# Mutating a minibinder against a DUF596 protein

The starting design was a 68-residue minibinder, modelled with its third strand, helix and C-terminal loop against a DUF596 domain-containing protein from Pseudomonadota.

Target: MSRHFSHFFATTFSRSREDSVLTDSQYSEVICGLEGRGLDVLWSNVKFAIDKDKLDYQEHLDLFVYCLESLMRAGRLKLAKNGVFLTGDINHQIEQFRSAFPSSGTAEADALEVGDLGAGIWFFSESCPAGAVWVLRNDAGVEWLEWT

Starting binder: MLRLLEVREDYERKDYVQVTAIFETDDGSEIPISGYVPINTEDPKEVAEEILLKNLEKFDKFPIKPRR

The two are predicted to dock like this:
């Protein structure tokens, strides 16, 4: 029943999740070298892995959140602010992050990067709901946290 | 008021050199922020430093608190 076509991609908006889906190679490029680093690096790495000339703001955010959620569900990353882990399940925490993320075209959004340089200072501001805490494990199964 | 203390090169990838910019807050805390310059940049640290200093007022107007 794709029987009533949406001429606008309203179905494409529901399918923007398909545009957020990364190949294994792209995902590997996004997360490469990310452990131990802040969420600003995740924001920049998404841009570099996906040919930045083809991402608009919402697509960039959707991919950022996709990777963030994936890392959290894999148990590799937790979200915390001021030394305190965010509460609620992963879906709730992701929605907290989306709700706080700057709107396109605002002064706050201008702090997400300086051109192509990155330097996403917004991710270190009070407006950002959380920073990354990496869950690391050695070959002996010993687990520790690396706070950013 | 943020002060740019240092920019150092960390590693290269296919299309860029990743650098770390160390900022100091008014309370003396240091904030390491990642930056990226094109792979064929002659002096990545100098280029990154120049761009950051030109935009320093932007960072000063945005409230920043270190996470510790």
């Amino acid at each position: 029943m794709s029987r009533h076509f949406s001429h606008f991609f309203a179905t494409t908006f529901s399918r923007s999740r398909e545009d957020s889906v990364l190949t294994d190679s792209q995902y590997s490029e996004v997360i490469c070298g990310l452990e131990g680093r802040g969420l600003d690096v995740l924001w920049s790495n998404v841009k570099f892995a996906i040919d930045k000339d083809k991402l608009d703001y919402q697509e960039h955010l959707d991919l950022f959140v996709y990777c963030l959620e994936s890392l959290m569900r894999a148990g590799r990353l937790k979200l915390a602010k001021n030394g305190v882990f965010l509460t609620g399940d992963i879906n709730h925490q992701i929605e907290q992050f989306r709700s706080a993320f700057p709107s396109s075209g605002t002064a706050e959004a201008d702090a997400l990067e300086v051109g192509d340089l990155g330097a996403g200072i917004w991710f270190f501001s009070e407006s950002c709901p959380a920073g990354a805490v990496w869950v690391l494990r050695n070959d002996a199964g010993v687990e520790w946290l690396e706070w950013t | 008021m943020l002060r740019l203390l240092e920019v150092r090169e960390d590693y290269e990838r296919k299309d860029y050199v990743q650098v770390t910019a160390i900022f100091e807050t008014d309370d003396g805390s240091e904030i390491p922020i990642s930056g990226y310059v094109p792979i064929n940049t002659e002096d990545p640290k100098e280029v990154a430093e120049e761009i950051l200093l030109k935009n320093l007022e932007k960072f000063d107007k945005f409230p920043i608190k270190p996470r510790r």

The strand made backbone hydrogen bonds to the target's Leu117 and Ala119, while nonpolar binder side chains covered the target's Val114, Leu117, Ile121 and Phe124. All structures and outcomes here were predicted by computer, with nothing measured in an assay. Each round mutated the baseline, meaning the best binder so far.

## Round 1: F59L and F62I

In the binder's C-terminal loop, Phe59 touched the target's Val114 and Ile121, and Phe62 its Glu108 and Ala111. The double mutant ranked about level, leaving the baseline unchanged. Leu59 kept the same partners, while Ile62 met the target's Ala111, Ile121 and Ser125. Aliphatic side chains apparently could replace the rings here.

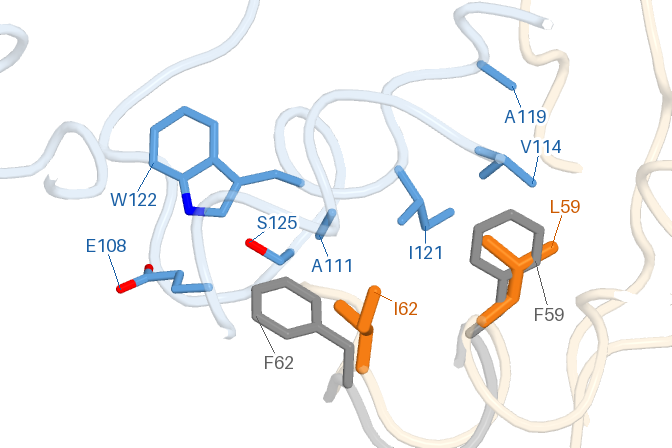
F62I and F59L near the target's Ala111, Val114 and Ile121, with old side chains gray, new ones orange and target residues blue. In every panel, a dashed line is a polar contact in that particular model; some don't hold up in repeat predictions, and the text doesn't count them.

## Round 2: I33R

Ile33, on the binder's third strand, lay against the target's Ala119, Ile121 and Phe124. Arginine ranked far worse and was dropped. The complex could no longer be modelled with confidence, plausibly because a long, charged side chain suits this greasy patch poorly.

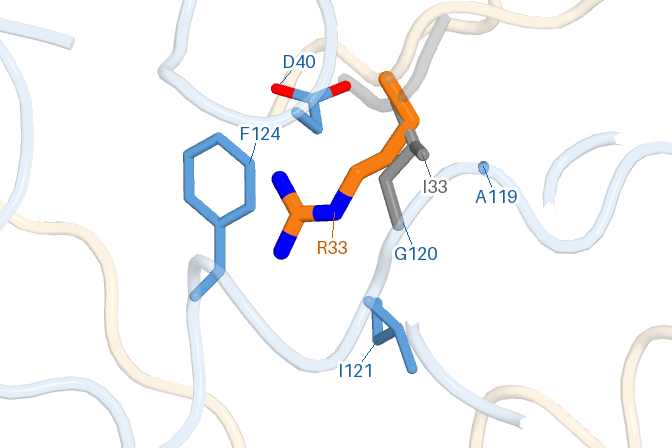
I33R with the target's Ala119, Ile121 and Phe124.

## Round 3: R67L

Arg67, in the binder's tail, hydrogen-bonded to the backbone of the target's Phe123 and touched its Gly131. Leucine made little difference to the ranking and was not kept. It retained the Gly131 contact and bonded backbone to backbone with the target's Asn82, perhaps an even trade.

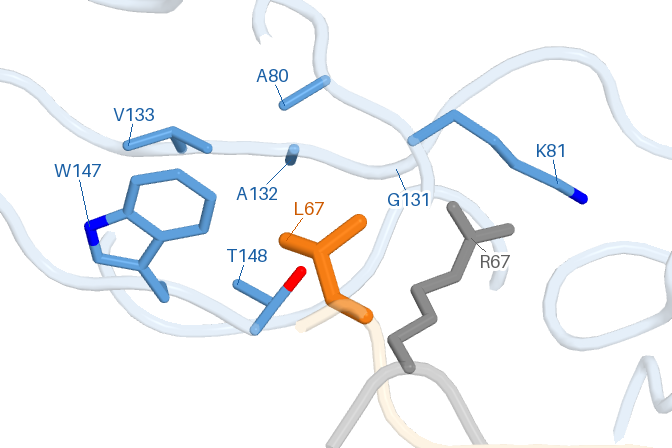
R67L near the target's Lys81, Gly131 and Thr148.

## Round 4: N55V

The binder's helix residue Asn55 rested against the target's Val114. This mutation was expected to enhance affinity and became the baseline. Val55 touched the same residue, probably a better match for that nonpolar neighbor than an amide. Elsewhere, the binder's Arg13 gained a salt bridge to the target's Glu29, while its third strand lost contact with the target's Ala119.

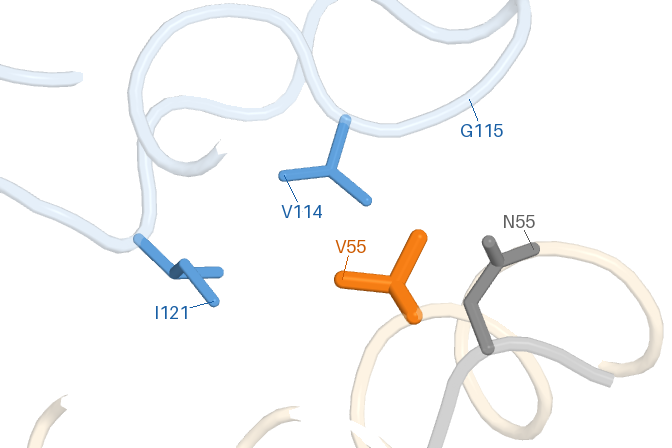
N55V beside the target's Val114, Gly115 and Ile121.

## Round 5: S34R and R67L

Ser34, on the binder's third strand, now hydrogen-bonded to the target's Arg37, and Arg67 only grazed the target's Thr148. The pair ranked far worse and was discarded. Leu67 made the same contacts as in round 3, but Arg34 brought positive charge close to Arg37, whose salt bridge with the binder's Asp10 disappeared. Repulsion is the likely cause, although S34R was never tried alone.

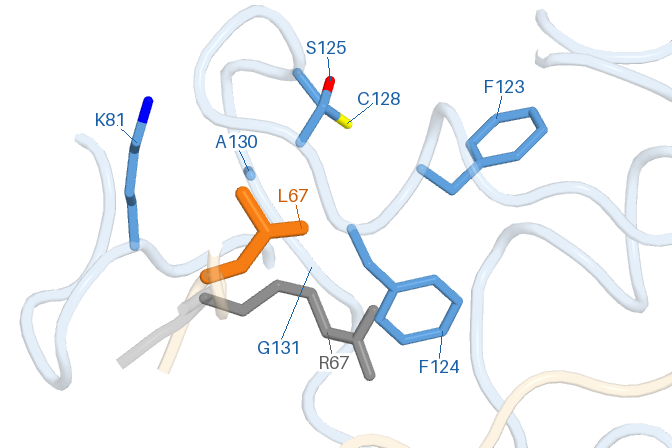
R67L near the target's Lys81, Phe123 and Gly131, with the old binder superimposed on the new pose.

## Round 6: E9D

Glu9, on the binder's first strand, had no consistent target partner. Shortening it was predicted to hurt badly, so glutamate stayed. Asp9 had no partner either, and the binder's Arg13 and Gln18 lost bonds to the target's Glu29 and Arg37, respectively. Direct contacts do not explain the result.

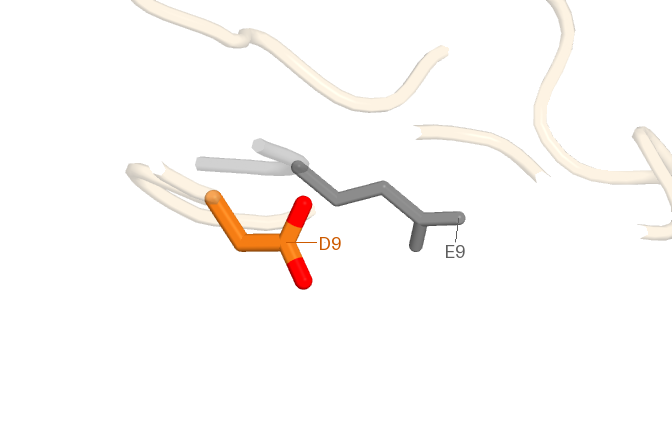
E9D, with no target residue close enough to draw.

## Round 7: T20S and S34T

The binder's Thr20, on the second strand, and Ser34 both hydrogen-bonded to the target's Arg37. Swapping them ranked far worse, and the baseline stood. Ser20 kept its bond, whereas Thr34 lost it, touched the target's Val41 and gained a backbone bond to its Ala119. The added methyl may have crowded the site, but this round could not separate the mutations.

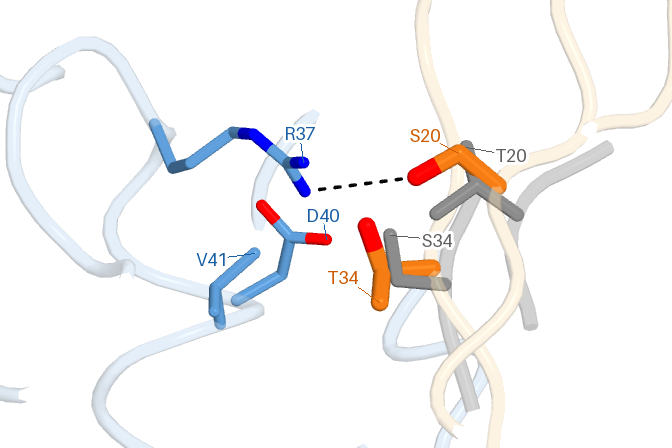
S34T and T20S by the target's Arg37, Asp40 and Val41.

## Round 8: I51M

Ile51, in the binder's helix, leaned on the target's Leu117. Methionine was expected to reduce affinity and was rejected. It still reached Leu117, but the binder's Ser34 lost its bond to the target's Arg37. A flexible chain may support this contact less well than branched isoleucine.

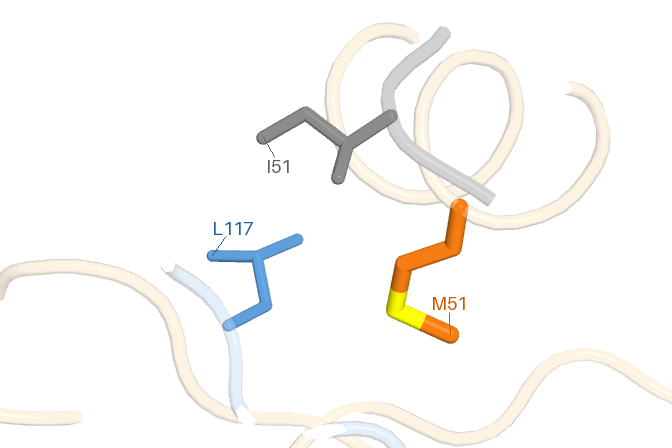
I51M and the target's Leu117, with the old binder superimposed on the new pose.

## Round 9: Y36L and F62I

The binder's third-strand Tyr36 touched the target's Ser44 and Phe48, hydrogen-bonded to its Asn45 and paired with its Leu117 backbone. The binder's Phe62 met the target's Glu108, Ala111 and Ser125. This combination ranked far below the baseline and was abandoned. Leu36 retained only Phe48, and Ile62 merely brushed Ala111 and Ser125. Since F62I was tolerated in round 1, losing tyrosine's ring and hydroxyl is the stronger suspect.

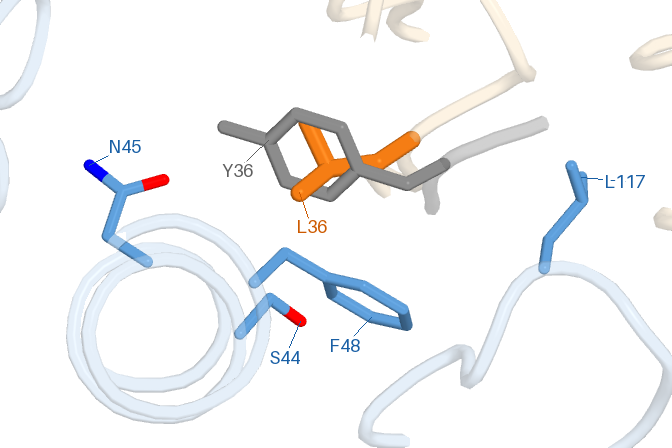
Y36L among the target's Ser44, Asn45, Phe48 and Leu117.

## Round 10: V55A and R67N

The binder's Val55 touched the target's Val114, while Arg67 skimmed the target's Thr148. Together the mutations ranked better, and both were carried forward. Ala55 kept its contact. Asn67 hydrogen-bonded to the target's Lys81 and the backbones of its Asn82 and Phe123, and touched its Gly131. The compact amide may have anchored the tail, though neither mutation was isolated.

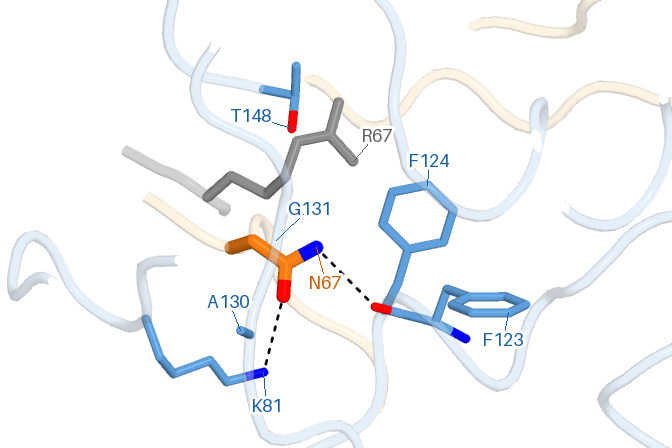
R67N near the target's Lys81, Phe123 and Gly131.

## Round 11: P32V and K65R

Pro32, on the binder's third strand, lightly touched the target's Asp40 and Phe124. Lys65, in the tail, paired with the Phe124 backbone and formed a salt bridge to the target's Glu126. These mutations were expected to hurt considerably and were not adopted. Val32 remained marginal, and Arg65 kept the backbone bond but touched Glu126 without the salt bridge. That loss, or losing proline's rigidity, could be responsible.

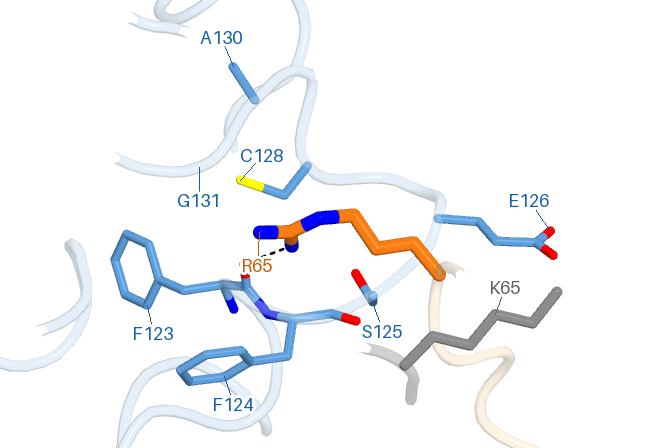
K65R near the target's Phe124, Ser125 and Glu126.

## Round 12: T20S and I64L

The binder's Thr20 hydrogen-bonded to the target's Arg37, and its loop residue Ile64 sat against the target's Ile121 and Phe124. The pair was expected to help and formed the new baseline. Ser20 hardly reached Arg37, while Leu64 kept the same partners. The binder's Phe23 gained contact with Ile121, and its Ile33 with the target's Ala119 and Gly120. The nonpolar core may have settled more snugly, through either mutation or both.

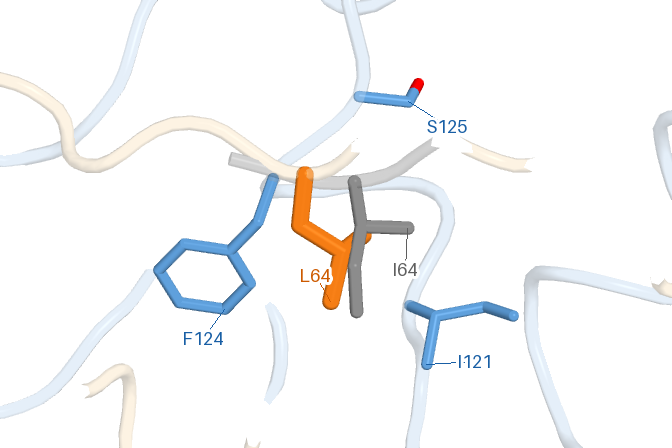
I64L against the target's Ile121, Phe124 and Ser125.

## Round 13: S34T

The binder's Ser34 now hydrogen-bonded to the target's Arg37 and, through its backbone, to the target's Asp40 and Ala119. Threonine ranked worse, so serine remained. Thr34 kept the Arg37 bond and touched the target's Val41, but those backbone bonds vanished, along with the contacts just gained by the binder's Phe23 and Ile33. As in round 7, extra bulk beside Val41 seemed unwelcome.

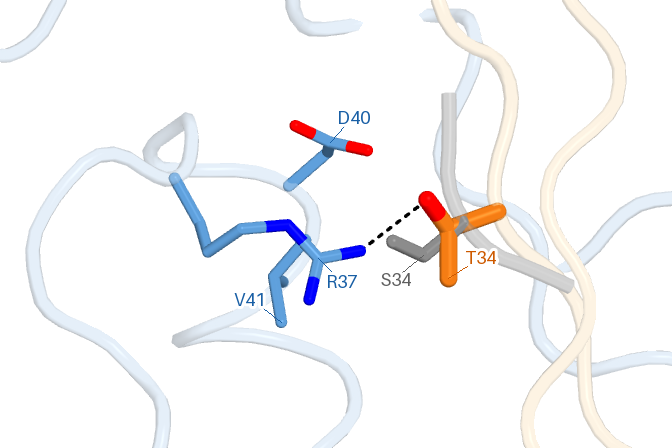
S34T beside the target's Arg37, Asp40 and Val41.

## Round 14: Y16Q and Q18R

On the binder's second strand, Tyr16 lay against the target's Phe48, and Gln18 just reached its Arg37. A large drop in affinity was predicted, and neither mutation was kept. Gln16 still touched Phe48, but without an aromatic ring, and Arg18 pressed against the like-charged Arg37. Either could account for the drop.

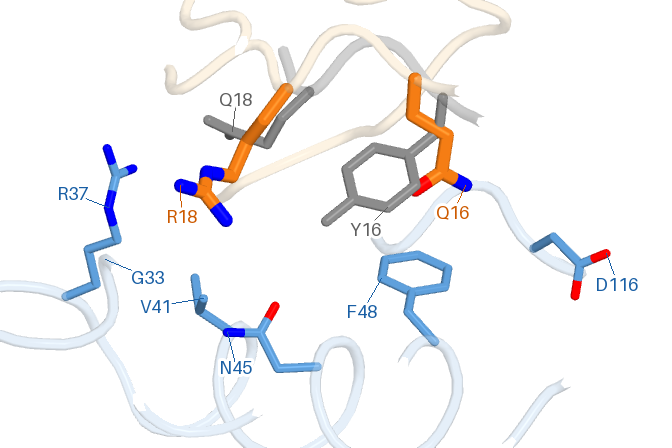
Q18R and Y16Q near the target's Arg37, Asn45 and Phe48.

## Round 15: R13M and F59L

The binder's first-strand Arg13 grazed the target's Cys32, while Phe59 spanned the target's Asp110, Ala111, Val114 and Ile121. The variant ranked far worse and was set aside. Met13 found no lasting partner, Leu59 retained only Val114, and the binder's Lys58 lost its salt bridge to Asp110. F59L was tolerated in round 1, so the ring may have mattered more in this baseline, or R13M may have been costly.

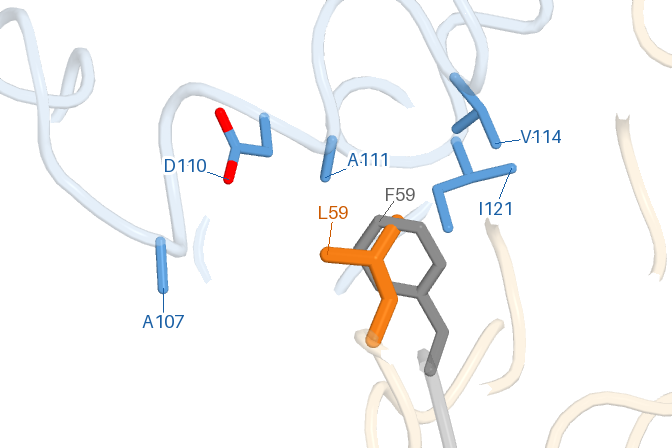
F59L near the target's Asp110, Ala111, Val114 and Ile121.

## Round 16: R8L and I51M

Arg8, on the binder's first strand, had no stable target contact, and Ile51 touched the target's Gly115 and Leu117. Predicted affinity fell sharply, and the baseline held. Leu8 also lacked a partner, Met51 met the target's Asp116 and Leu117, and the binder's Phe23 and Ile33 lost their round 12 gains. Methionine had already ranked worse alone, but the share due to R8L is unknown.

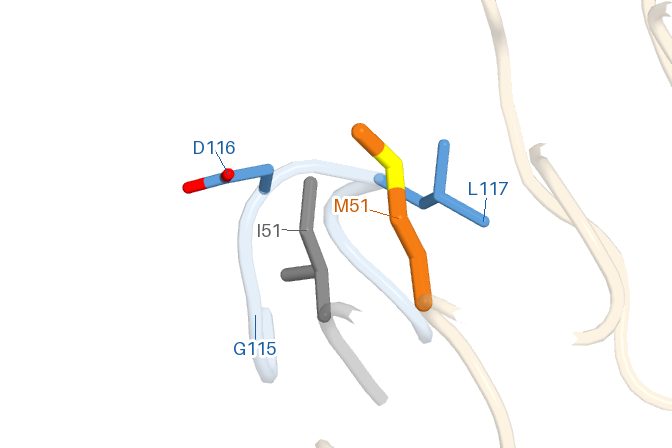
I51M by the target's Gly115, Asp116 and Leu117.

## The resulting design

The best design came from round 12 and carried T20S, N55A, I64L and R67N relative to the start. It ranked far better than the starting binder, with a confidently predicted interface.

Final binder: MLRLLEVREDYERKDYVQVSAIFETDDGSEIPISGYVPINTEDPKEVAEEILLKALEKFDKFPLKPNR

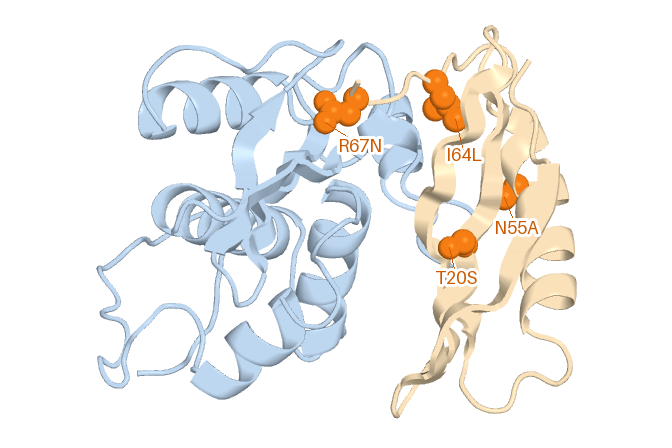
The final complex, with the target pale blue, the binder pale orange and side chains that differ from the start as orange spheres.

## What this target wants

The predictions favored nonpolar cover for the target's Val114, Leu117, Ile121 and Phe124. The binder supplied it with Ile33, Leu64 and a branched Ile51, supported by Phe23, Ile31, Leu52, Phe59 and Phe62. Binder position 55 did well with a small nonpolar side chain, and arginine at 33 and methionine at 51 were disfavored.

The binder's third strand paired with the target's backbone, favoring a small serine at 34 and probably tyrosine at 36. Binder Tyr16 and Tyr36 offered aromatic contact to the target's Phe48. In the tail, a compact polar Asn67 was part of a favored pair.

At the rim, the final model matched binder Asp10 with the target's Arg37 and binder Lys58 with the target's Asp110. Both variants that introduced an arginine beside Arg37 ranked far worse, albeit with other mutations present, so the predictions argue against positive charge there. They also favored keeping the binder's Glu9, despite its lack of a steady target contact.